The target is an acyl carrier protein from Streptomyces.

Target sequence: MERQELVLIIEKALSEVLERPVSGLTEETALFDELQLTSLAVLGMLMSVEEATGISVDPEGLDIDDLRTLGSFADYVEAAIREEEIHKEEGTS

Starting binder sequence: SFLELILEFLERIVERGGSRRERRRRRRLLERRKDALREKWREYREARRRGDKREAREILLAFKADLERAVEALRRID

Computed backbone of the complex, before any changes:
């Protein structure tokens, strides 16, 4: 999955949980300070990302640093996608 | 952990201001709801550990609904 595609998916998820259009965000956009995202909205965002990607993103390891910006959250999701792909490959041994 | 982020969010609602009586009422409400939230989160983690993604999503939806109700109840205590 391309980084730009993931960022667009996250933007769409943010628009849904904030119930308003968001566009033109950057990876430096601060999720809490600029978008006033709550932990509840983060949960909704994760569920929307799962629907769009088909990849189950586990929030268990997610913390405040992962949610600081759109870019840090995208990093977390990319890591989750890579982890799922590695798990599939190891399951044949 | 994500559960800790959620609990910290609820703590901020409890301590957001108002009288000492109001904060004490919010505290008691949160304490009553914490056990149910932790149990639902445990169920979610177990479903994920089993690889049951459909069940995990259903439990997460239920967790979200419980959380929404807790937030609403806490915000009504002024």
């Amino acid at each position: 999955m391309e980084r730009q595609e993931l960022v667009l998916i996250i933007e769409k998820a943010l628009s849904e949980v904030l119930e308003r259009p968001v566009s033109g965000l950057t990876e430096e956009t601060a999720l809490f300070d600029e978008l006033q995202l709550t932990s509840l909205a983060v949960l909704g965002m994760l569920m929307s990302v799962e629907e769009a990607t088909g990849i189950s993103v586990d929030p268990e390891g997610l913390d405040i640093d992962d949610l600081r910006t759109l870019g840090s959250f995208a990093d977390y999701v990319e890591a989750a996608i890579r982890e799922e792909e590695i798990h599939k490959e190891e399951g044949t041994s | 952990s994500f559960l800790e982020l959620i609990l910290e969010f609820l703590e901020r609602i409890v301590e957001r201001g108002g009288s000492r009586r109001e904060r004490r009422r919010r505290r008691r409400l949160l304490e009553r709801r914490k056990d149910a939230l932790r149990e639902k989160w445990r169920e979610y983690r177990e479903a994920r550990r089993r690889g049951d993604k459909r069940e995990a999503r259903e439990i997460l939806l239920a967790f979200k609904a419980d959380l929404e109700r807790a937030v609403e109840a806490l915000r009504r205590i002024d």

All structures and binding outcomes here are computed predictions, not measurements.

The first variant mutates the binder's Tyr44 to Thr, removing a helix 2 ring that rests on the target's Pro59. The mutation produces essentially unaltered predicted binding. Thr makes no lasting contact with the target, so the ring seems dispensable in this setting. The starting design remains the best so far.

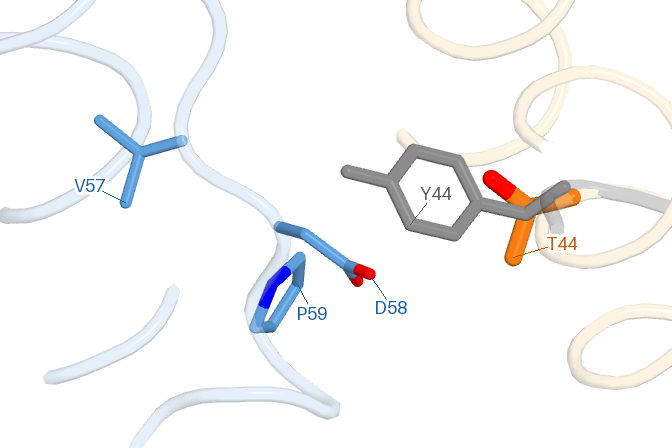
Tyr44 to Thr near target Val57, Asp58 and Pro59, with the old side chain gray, the new one orange and target residues blue. Throughout, dashed lines are the polar contacts of just the one model drawn; the text goes by what most predictions agree on, which may be fewer bonds.

Next come Phe9 to Tyr and Glu22 to Ala. Phe9, on helix 1, lies against the target's Thr38 and Leu40, while Glu22 is away from the interface. With this pair, predicted binding improves. Tyr9 keeps only the Thr38 contact and Ala22 makes none. A more polar ring may suit threonine, but neither mutation can be credited separately. Both are carried forward.

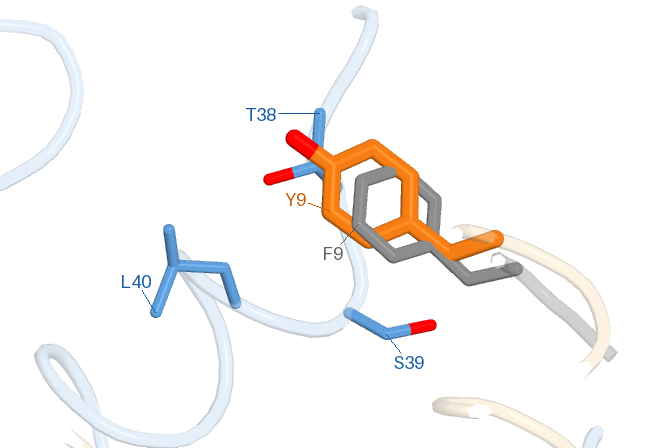
Phe9 to Tyr, with target Thr38, Ser39 and Leu40.

One variant combines Ser1 to Lys, Trp41 to His and Leu60 to Tyr. Ser1 grazes the target's Glu60 and Leu62, Trp41 covers its Pro59 and hydrogen-bonds to its Glu60, and Leu60 meets its Leu43, Met47 and Pro59. Applied to the best design so far, the trio strongly disfavors modelled binding. No reliable bound arrangement emerges, so there are no new contacts to interpret.

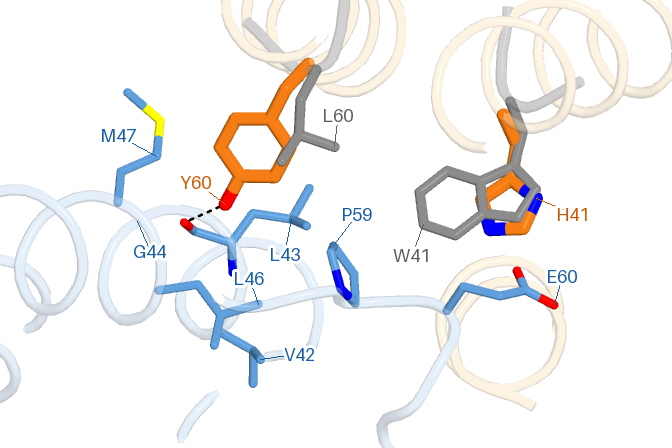
Leu60 to Tyr and Trp41 to His, with target residues including Leu43, Met47, Pro59 and Glu60.

Leu5 to Ile comes with Leu67 to Val and Glu68 to Asn. Leu5 makes a backbone hydrogen bond to the target's Ser39, and the other two touch its Leu40. Carrying these mutations, the binder is impaired in predicted binding. Val67 and Asn68 still reach that leucine, but Ile5 lies against the target's Asp63 without the hydrogen bond, a loss that may contribute.

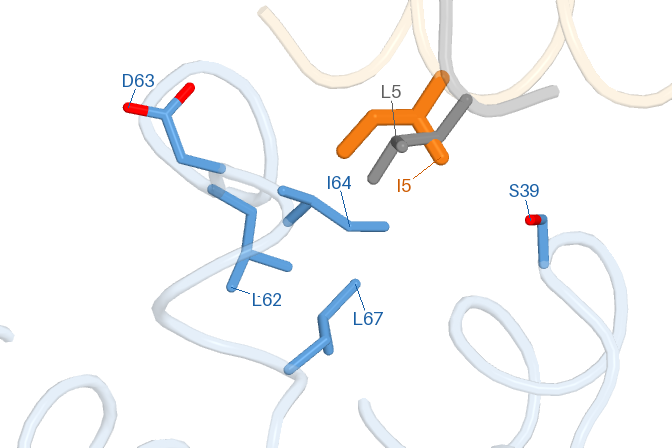
Leu5 to Ile, with target residues including Ser39 and Asp63.

Lys64 to Tyr changes a helix 3 residue whose long side chain lies across the target's Leu40, Leu43 and Met47. In this variant, the modelled interaction is weakened. Tyr keeps all three contacts and adds the target's Gly44, while the binder's Tyr44 loses a hydrogen bond it had been making to target Asp58. The ring looks well matched to this nonpolar patch, and the contacts offer no clear explanation.

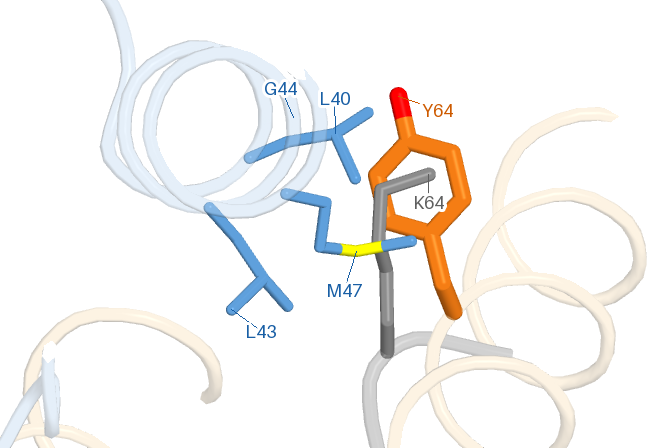
Lys64 to Tyr, with target Leu40, Leu43, Gly44 and Met47.

Arg45 to Gln is paired with Lys64 to Leu, replacing a salt bridge to the target's Glu60 as well as the lysine on the nonpolar patch. Predicted binding goes down sharply. Gln45 only brushes that glutamate, and Leu64 misses target Met47. The binder's Arg57 also loses its salt bridge to target Glu51, and its Leu60 leaves target Leu43. Lost charge pairing and looser packing could both matter.

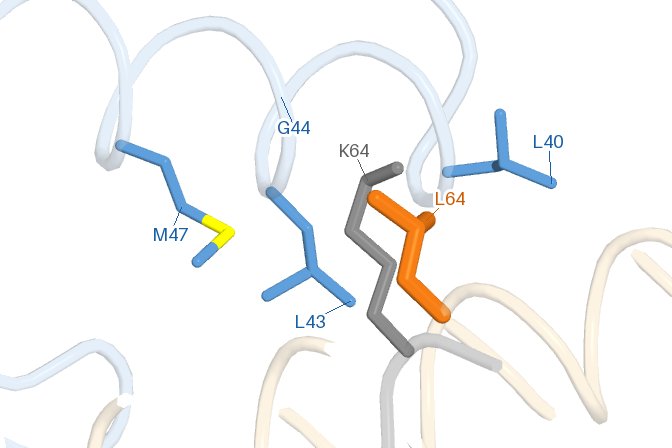
Lys64 to Leu, with target Leu40, Leu43, Gly44 and Met47.

Glu68 to Leu alters a residue that leans on the target's Leu40. The result is weaker predicted binding. Although leucine seems a natural partner for leucine, the two hardly meet, and the binder's Tyr44 loses its bond to target Asp58. This position may be too exposed to reward a greasy side chain.

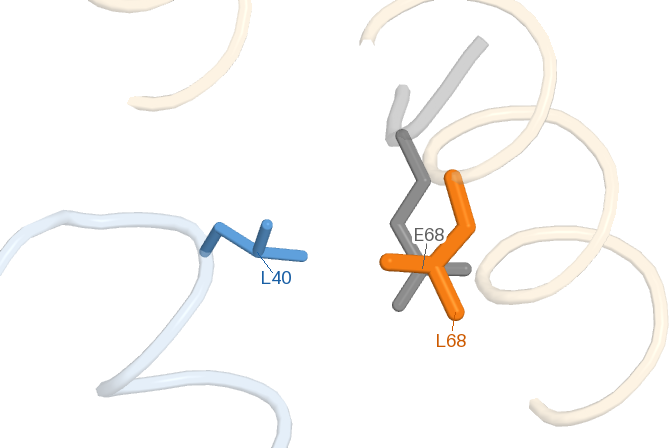
Glu68 to Leu, with target Leu40.

Arg45 to Gly and Lys64 to Gln revisit the salt bridge to the target's Glu60 and the packing on its Leu40, Leu43 and Met47. Here modelled binding worsens greatly. Gly45 scarcely contacts the glutamate, and Gln64 gives up target Leu40. Besides removing a charge, glycine tends to destabilize helices, which could add to the cost.

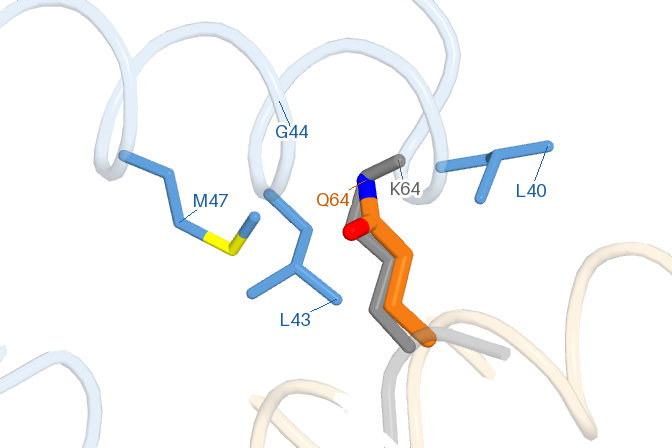
Lys64 to Gln, with target Leu40, Leu43, Gly44 and Met47.

Phe2 to Ile replaces a ring nestled among the target's Val42, Leu43, Pro59 and Leu62. This mutation strongly disfavors predicted binding. Ile reaches only Val42 and Pro59 of those four. The binder's Leu5 and Ile6 pick up contacts, but its Lys64 comes off both target leucines and its Tyr44 loses the hydrogen bond. A smaller, branched side chain probably cannot fill the space the ring occupies.

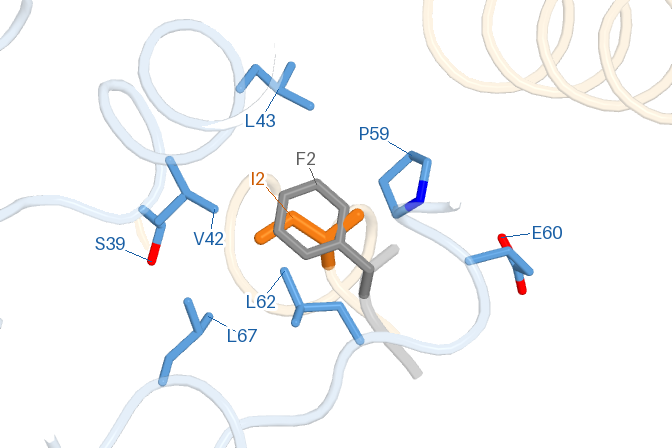
Phe2 to Ile, with target residues including Val42, Leu43, Pro59 and Leu62.

Leu5 to Thr and Arg45 to Ile change the residues bonded to the target's Ser39 and Glu60, respectively. With both, the binder is severely impaired in modelled binding. Thr5 just skims target Ser39 and Ile64, Ile45 touches the glutamate without pairing its charge, and the binder's Tyr44 bond disappears. Several polar links go at once, and both new residues are beta-branched, which helices generally tolerate less well.

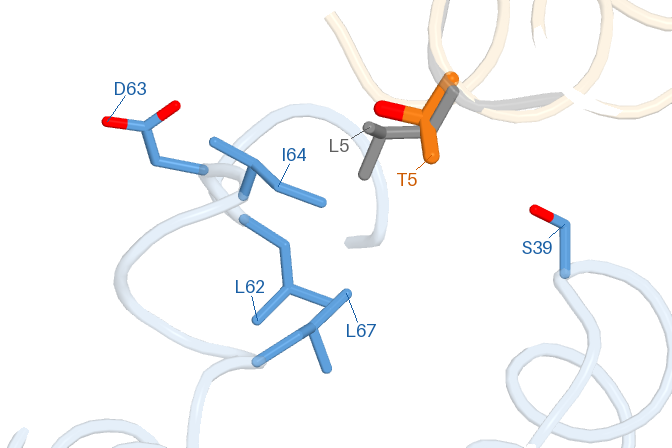
Leu5 to Thr, with target residues including Ser39 and Ile64.

Arg48 to Gln accompanies Lys53 to His. Arg48 hydrogen-bonds to the target's Ser56 and forms a salt bridge with its Asp58, while Lys53 touches the same serine and pairs with its Glu84. The predicted interaction is weakened. Both replacements make only glancing contact, though the binder's Tyr9 gains target Leu40. This acidic edge likely prefers long, positively charged partners.

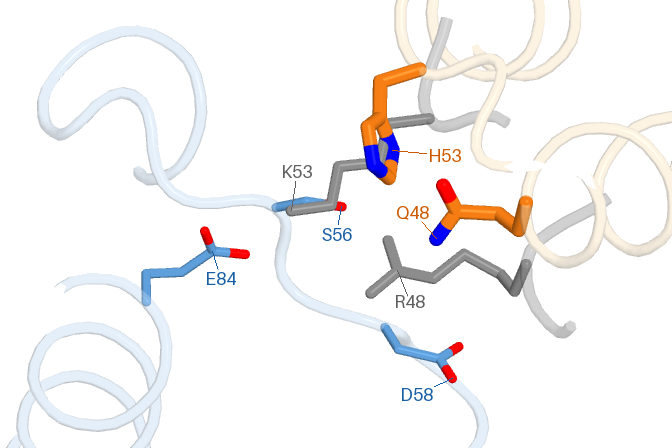
Arg48 to Gln and Lys53 to His, with target Ser56, Asp58 and Glu84.

Ser1 to Tyr enlarges the binder's N-terminal residue, which lightly touches the target's Glu60 and Leu62. Computed binding falls steeply. Tyr merely grazes that leucine, and so small a change in contacts does not account for the drop.

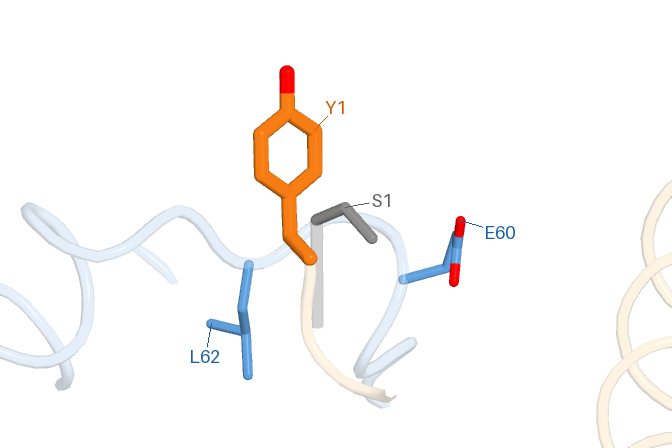
Ser1 to Tyr, with target Glu60 and Leu62.

Tyr44 to Ser and Leu67 to Ala shrink two side chains. Tyr44 rests on the target's Pro59 and bonds to its Asp58, and Leu67 sits against its Leu40. The pair leaves predicted binding about the same. Ser44 loses touch with the target. Ala67 still meets target Leu40, which gains the binder's Ile6 and Tyr9 as neighbors and loses Lys64 and Glu68. The binder's Phe2 also reaches the target's own Leu67. Gains and losses may cancel, and neither mutation is kept.

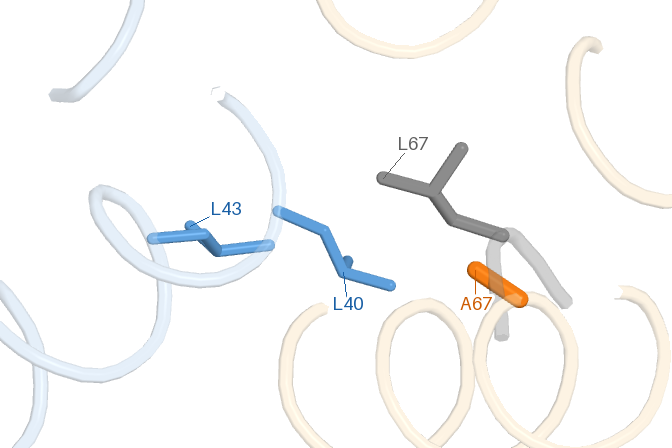
Leu67 to Ala, with target Leu40 and Leu43.

Tyr9 to Trp and Arg45 to Lys change the partners of the target's Thr38 and Glu60. Modelled binding worsens. Trp spreads over target Thr38, Ser39 and Leu40, while Lys touches the glutamate without forming a salt bridge. Either the ring is too bulky or lysine is an imperfect substitute for arginine, or both.

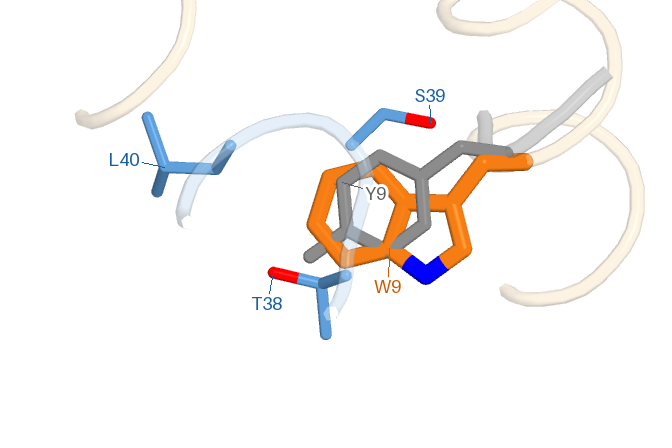
Tyr9 to Trp, with target Thr38, Ser39 and Leu40.

Leu67 to Ala is now made alone, trimming the side chain next to the target's Leu40. It favors predicted binding and joins the best design so far. Ala retains the contact, and the binder's Ile6 and Tyr9 reach that leucine as Lys64 lets go. A small residue apparently lets the target's leucine settle toward helix 1. The comparison also suggests that Tyr44 to Ser cancelled this benefit earlier.

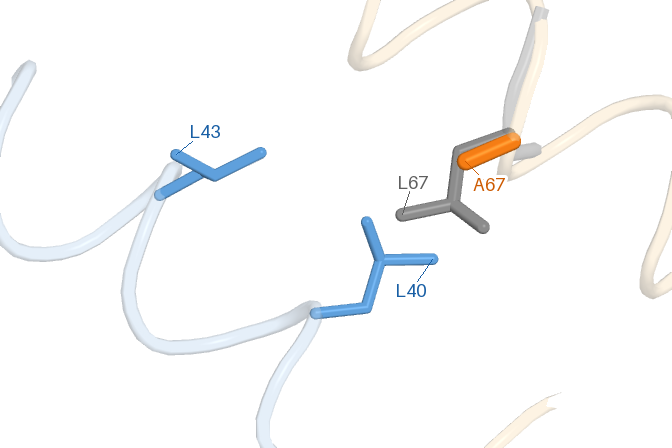
Leu67 to Ala, with target Leu40 and Leu43.

Another variant brings together Arg48 to His, Arg57 to Tyr and Lys64 to Trp. Arg48 pairs with the target's Asp58, Arg57 pairs with its Glu50 and Glu51, and Lys64 now touches only its Leu43. This binder is heavily impaired in predicted binding. Trp covers target Leu40, Leu43, Gly44 and Met47, and His and Tyr stay in contact, but both arginines' salt bridges vanish, along with some contacts elsewhere. Extra ring packing seems unable to make up for those losses.

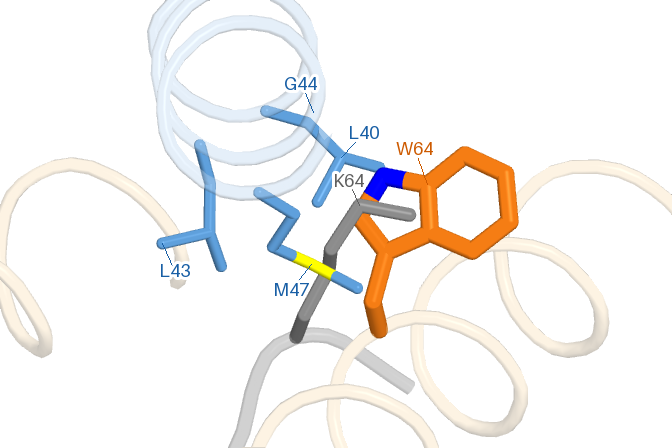
Lys64 to Trp, with target Leu40, Leu43, Gly44 and Met47.

Arg48 to Ser and Lys64 to Ala shorten the side chains that reach the target's Ser56 and Asp58, and its Leu43, respectively. The modelled interaction is greatly weakened, and the binder cannot be placed with confidence. Removing a charge pair and nonpolar packing together may leave too little to hold it.

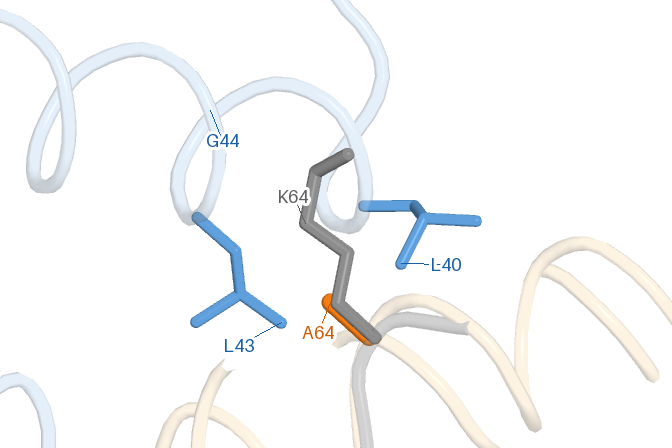
Lys64 to Ala, laid onto the earlier design's pose, with target Leu40, Leu43 and Gly44.

Leu3 to Ile, Lys64 to Tyr and Glu68 to Gln arrive together. Leu3 has no regular target partner, Lys64 touches target Leu43, and Glu68 touches target Leu40. Predicted binding goes up, and all three are kept.

Tyr64 spans the target's Leu40, Leu43, Gly44 and Met47, while Ile3 and Gln68 barely reach its Glu60 and Leu40, respectively. The binder's Trp41 gains target Leu43, although Phe2, Leu5 and Tyr44 each lose an interaction. Since Lys64 to Tyr alone lowered predicted binding earlier, any benefit from the ring probably depends on Ala67 or the two accompanying mutations.

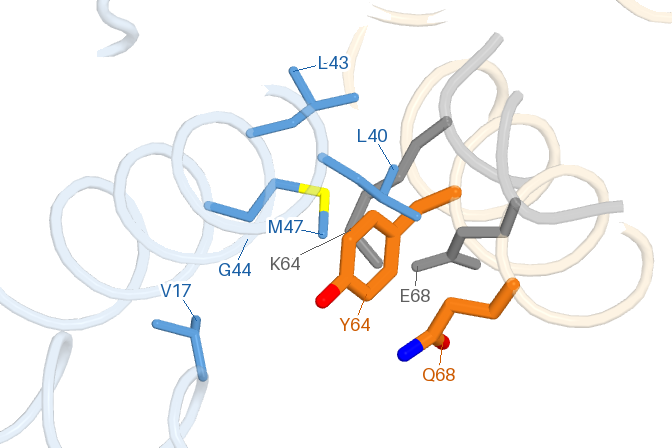
Lys64 to Tyr and Glu68 to Gln, with target residues including Leu40, Leu43, Gly44 and Met47.

Phe2 to Ile returns with Arg57 to Phe and Ala67 to Val. Phe2 contacts the target's Val42, Leu43 and Pro59, Arg57 bonds to its Glu50 and Met47 backbone, and Ala67 meets its Leu40. The combination produces much weaker predicted binding. Ile2 touches only target Pro59 and Glu60, Phe57 packs without either polar bond, and Val67 keeps its contact. The binder's Trp41 also leaves target Leu43. The earlier single mutation makes Ile2 a likely contributor.

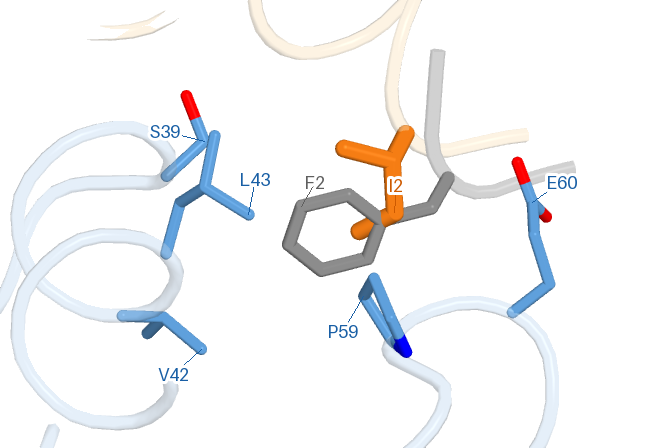
Phe2 to Ile, with target residues including Val42, Leu43, Pro59 and Glu60.

The best design overall carries Leu3 to Ile, Phe9 to Tyr, Glu22 to Ala, Lys64 to Tyr, Leu67 to Ala and Glu68 to Gln. It is predicted to bind far better than the starting design, with a confidently modelled interface.

Final binder sequence: SFIELILEYLERIVERGGSRRARRRRRRLLERRKDALREKWREYREARRRGDKREAREILLAFYADAQRAVEALRRID

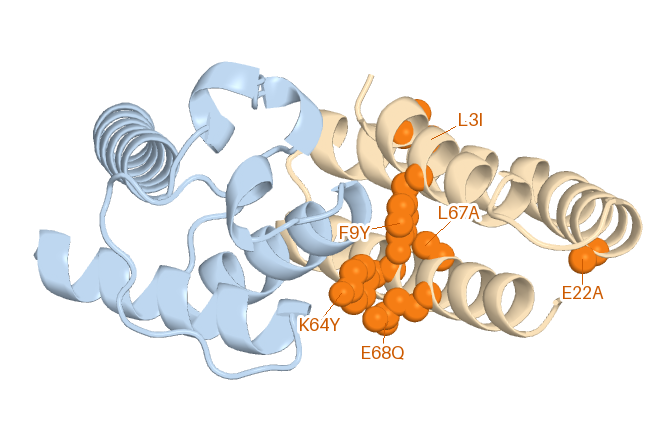
The final complex, with the target pale blue, the binder pale orange and side chains that differ from the start as orange spheres.

For this target, the predictions favor a fitted nonpolar center. The binder's Phe2 and Trp41 supply rings against target Leu43 and Pro59, while its Leu60, Leu61 and Phe63 cover target Leu43 and Met47. Target Leu40 is best accommodated by a small Ala67, with Ile6 and Tyr9 alongside. Tyr64 extends the packing, but is favored only in combination with other mutations.

Around that center, the models favor long, positive side chains facing the target's acids: binder Arg45 at Glu60, Arg48 at Asp58, Lys53 at Glu84 and Arg57 at Glu50. They also favor keeping Leu5, with its backbone bond to target Ser39. These preferences come from combined mutations, so each residue's share is uncertain.

The predictions argue against swapping Phe2 for a smaller branched residue, placing a bulky ring at position 1, putting leucine at position 68, or trading salt bridges for extra nonpolar contact.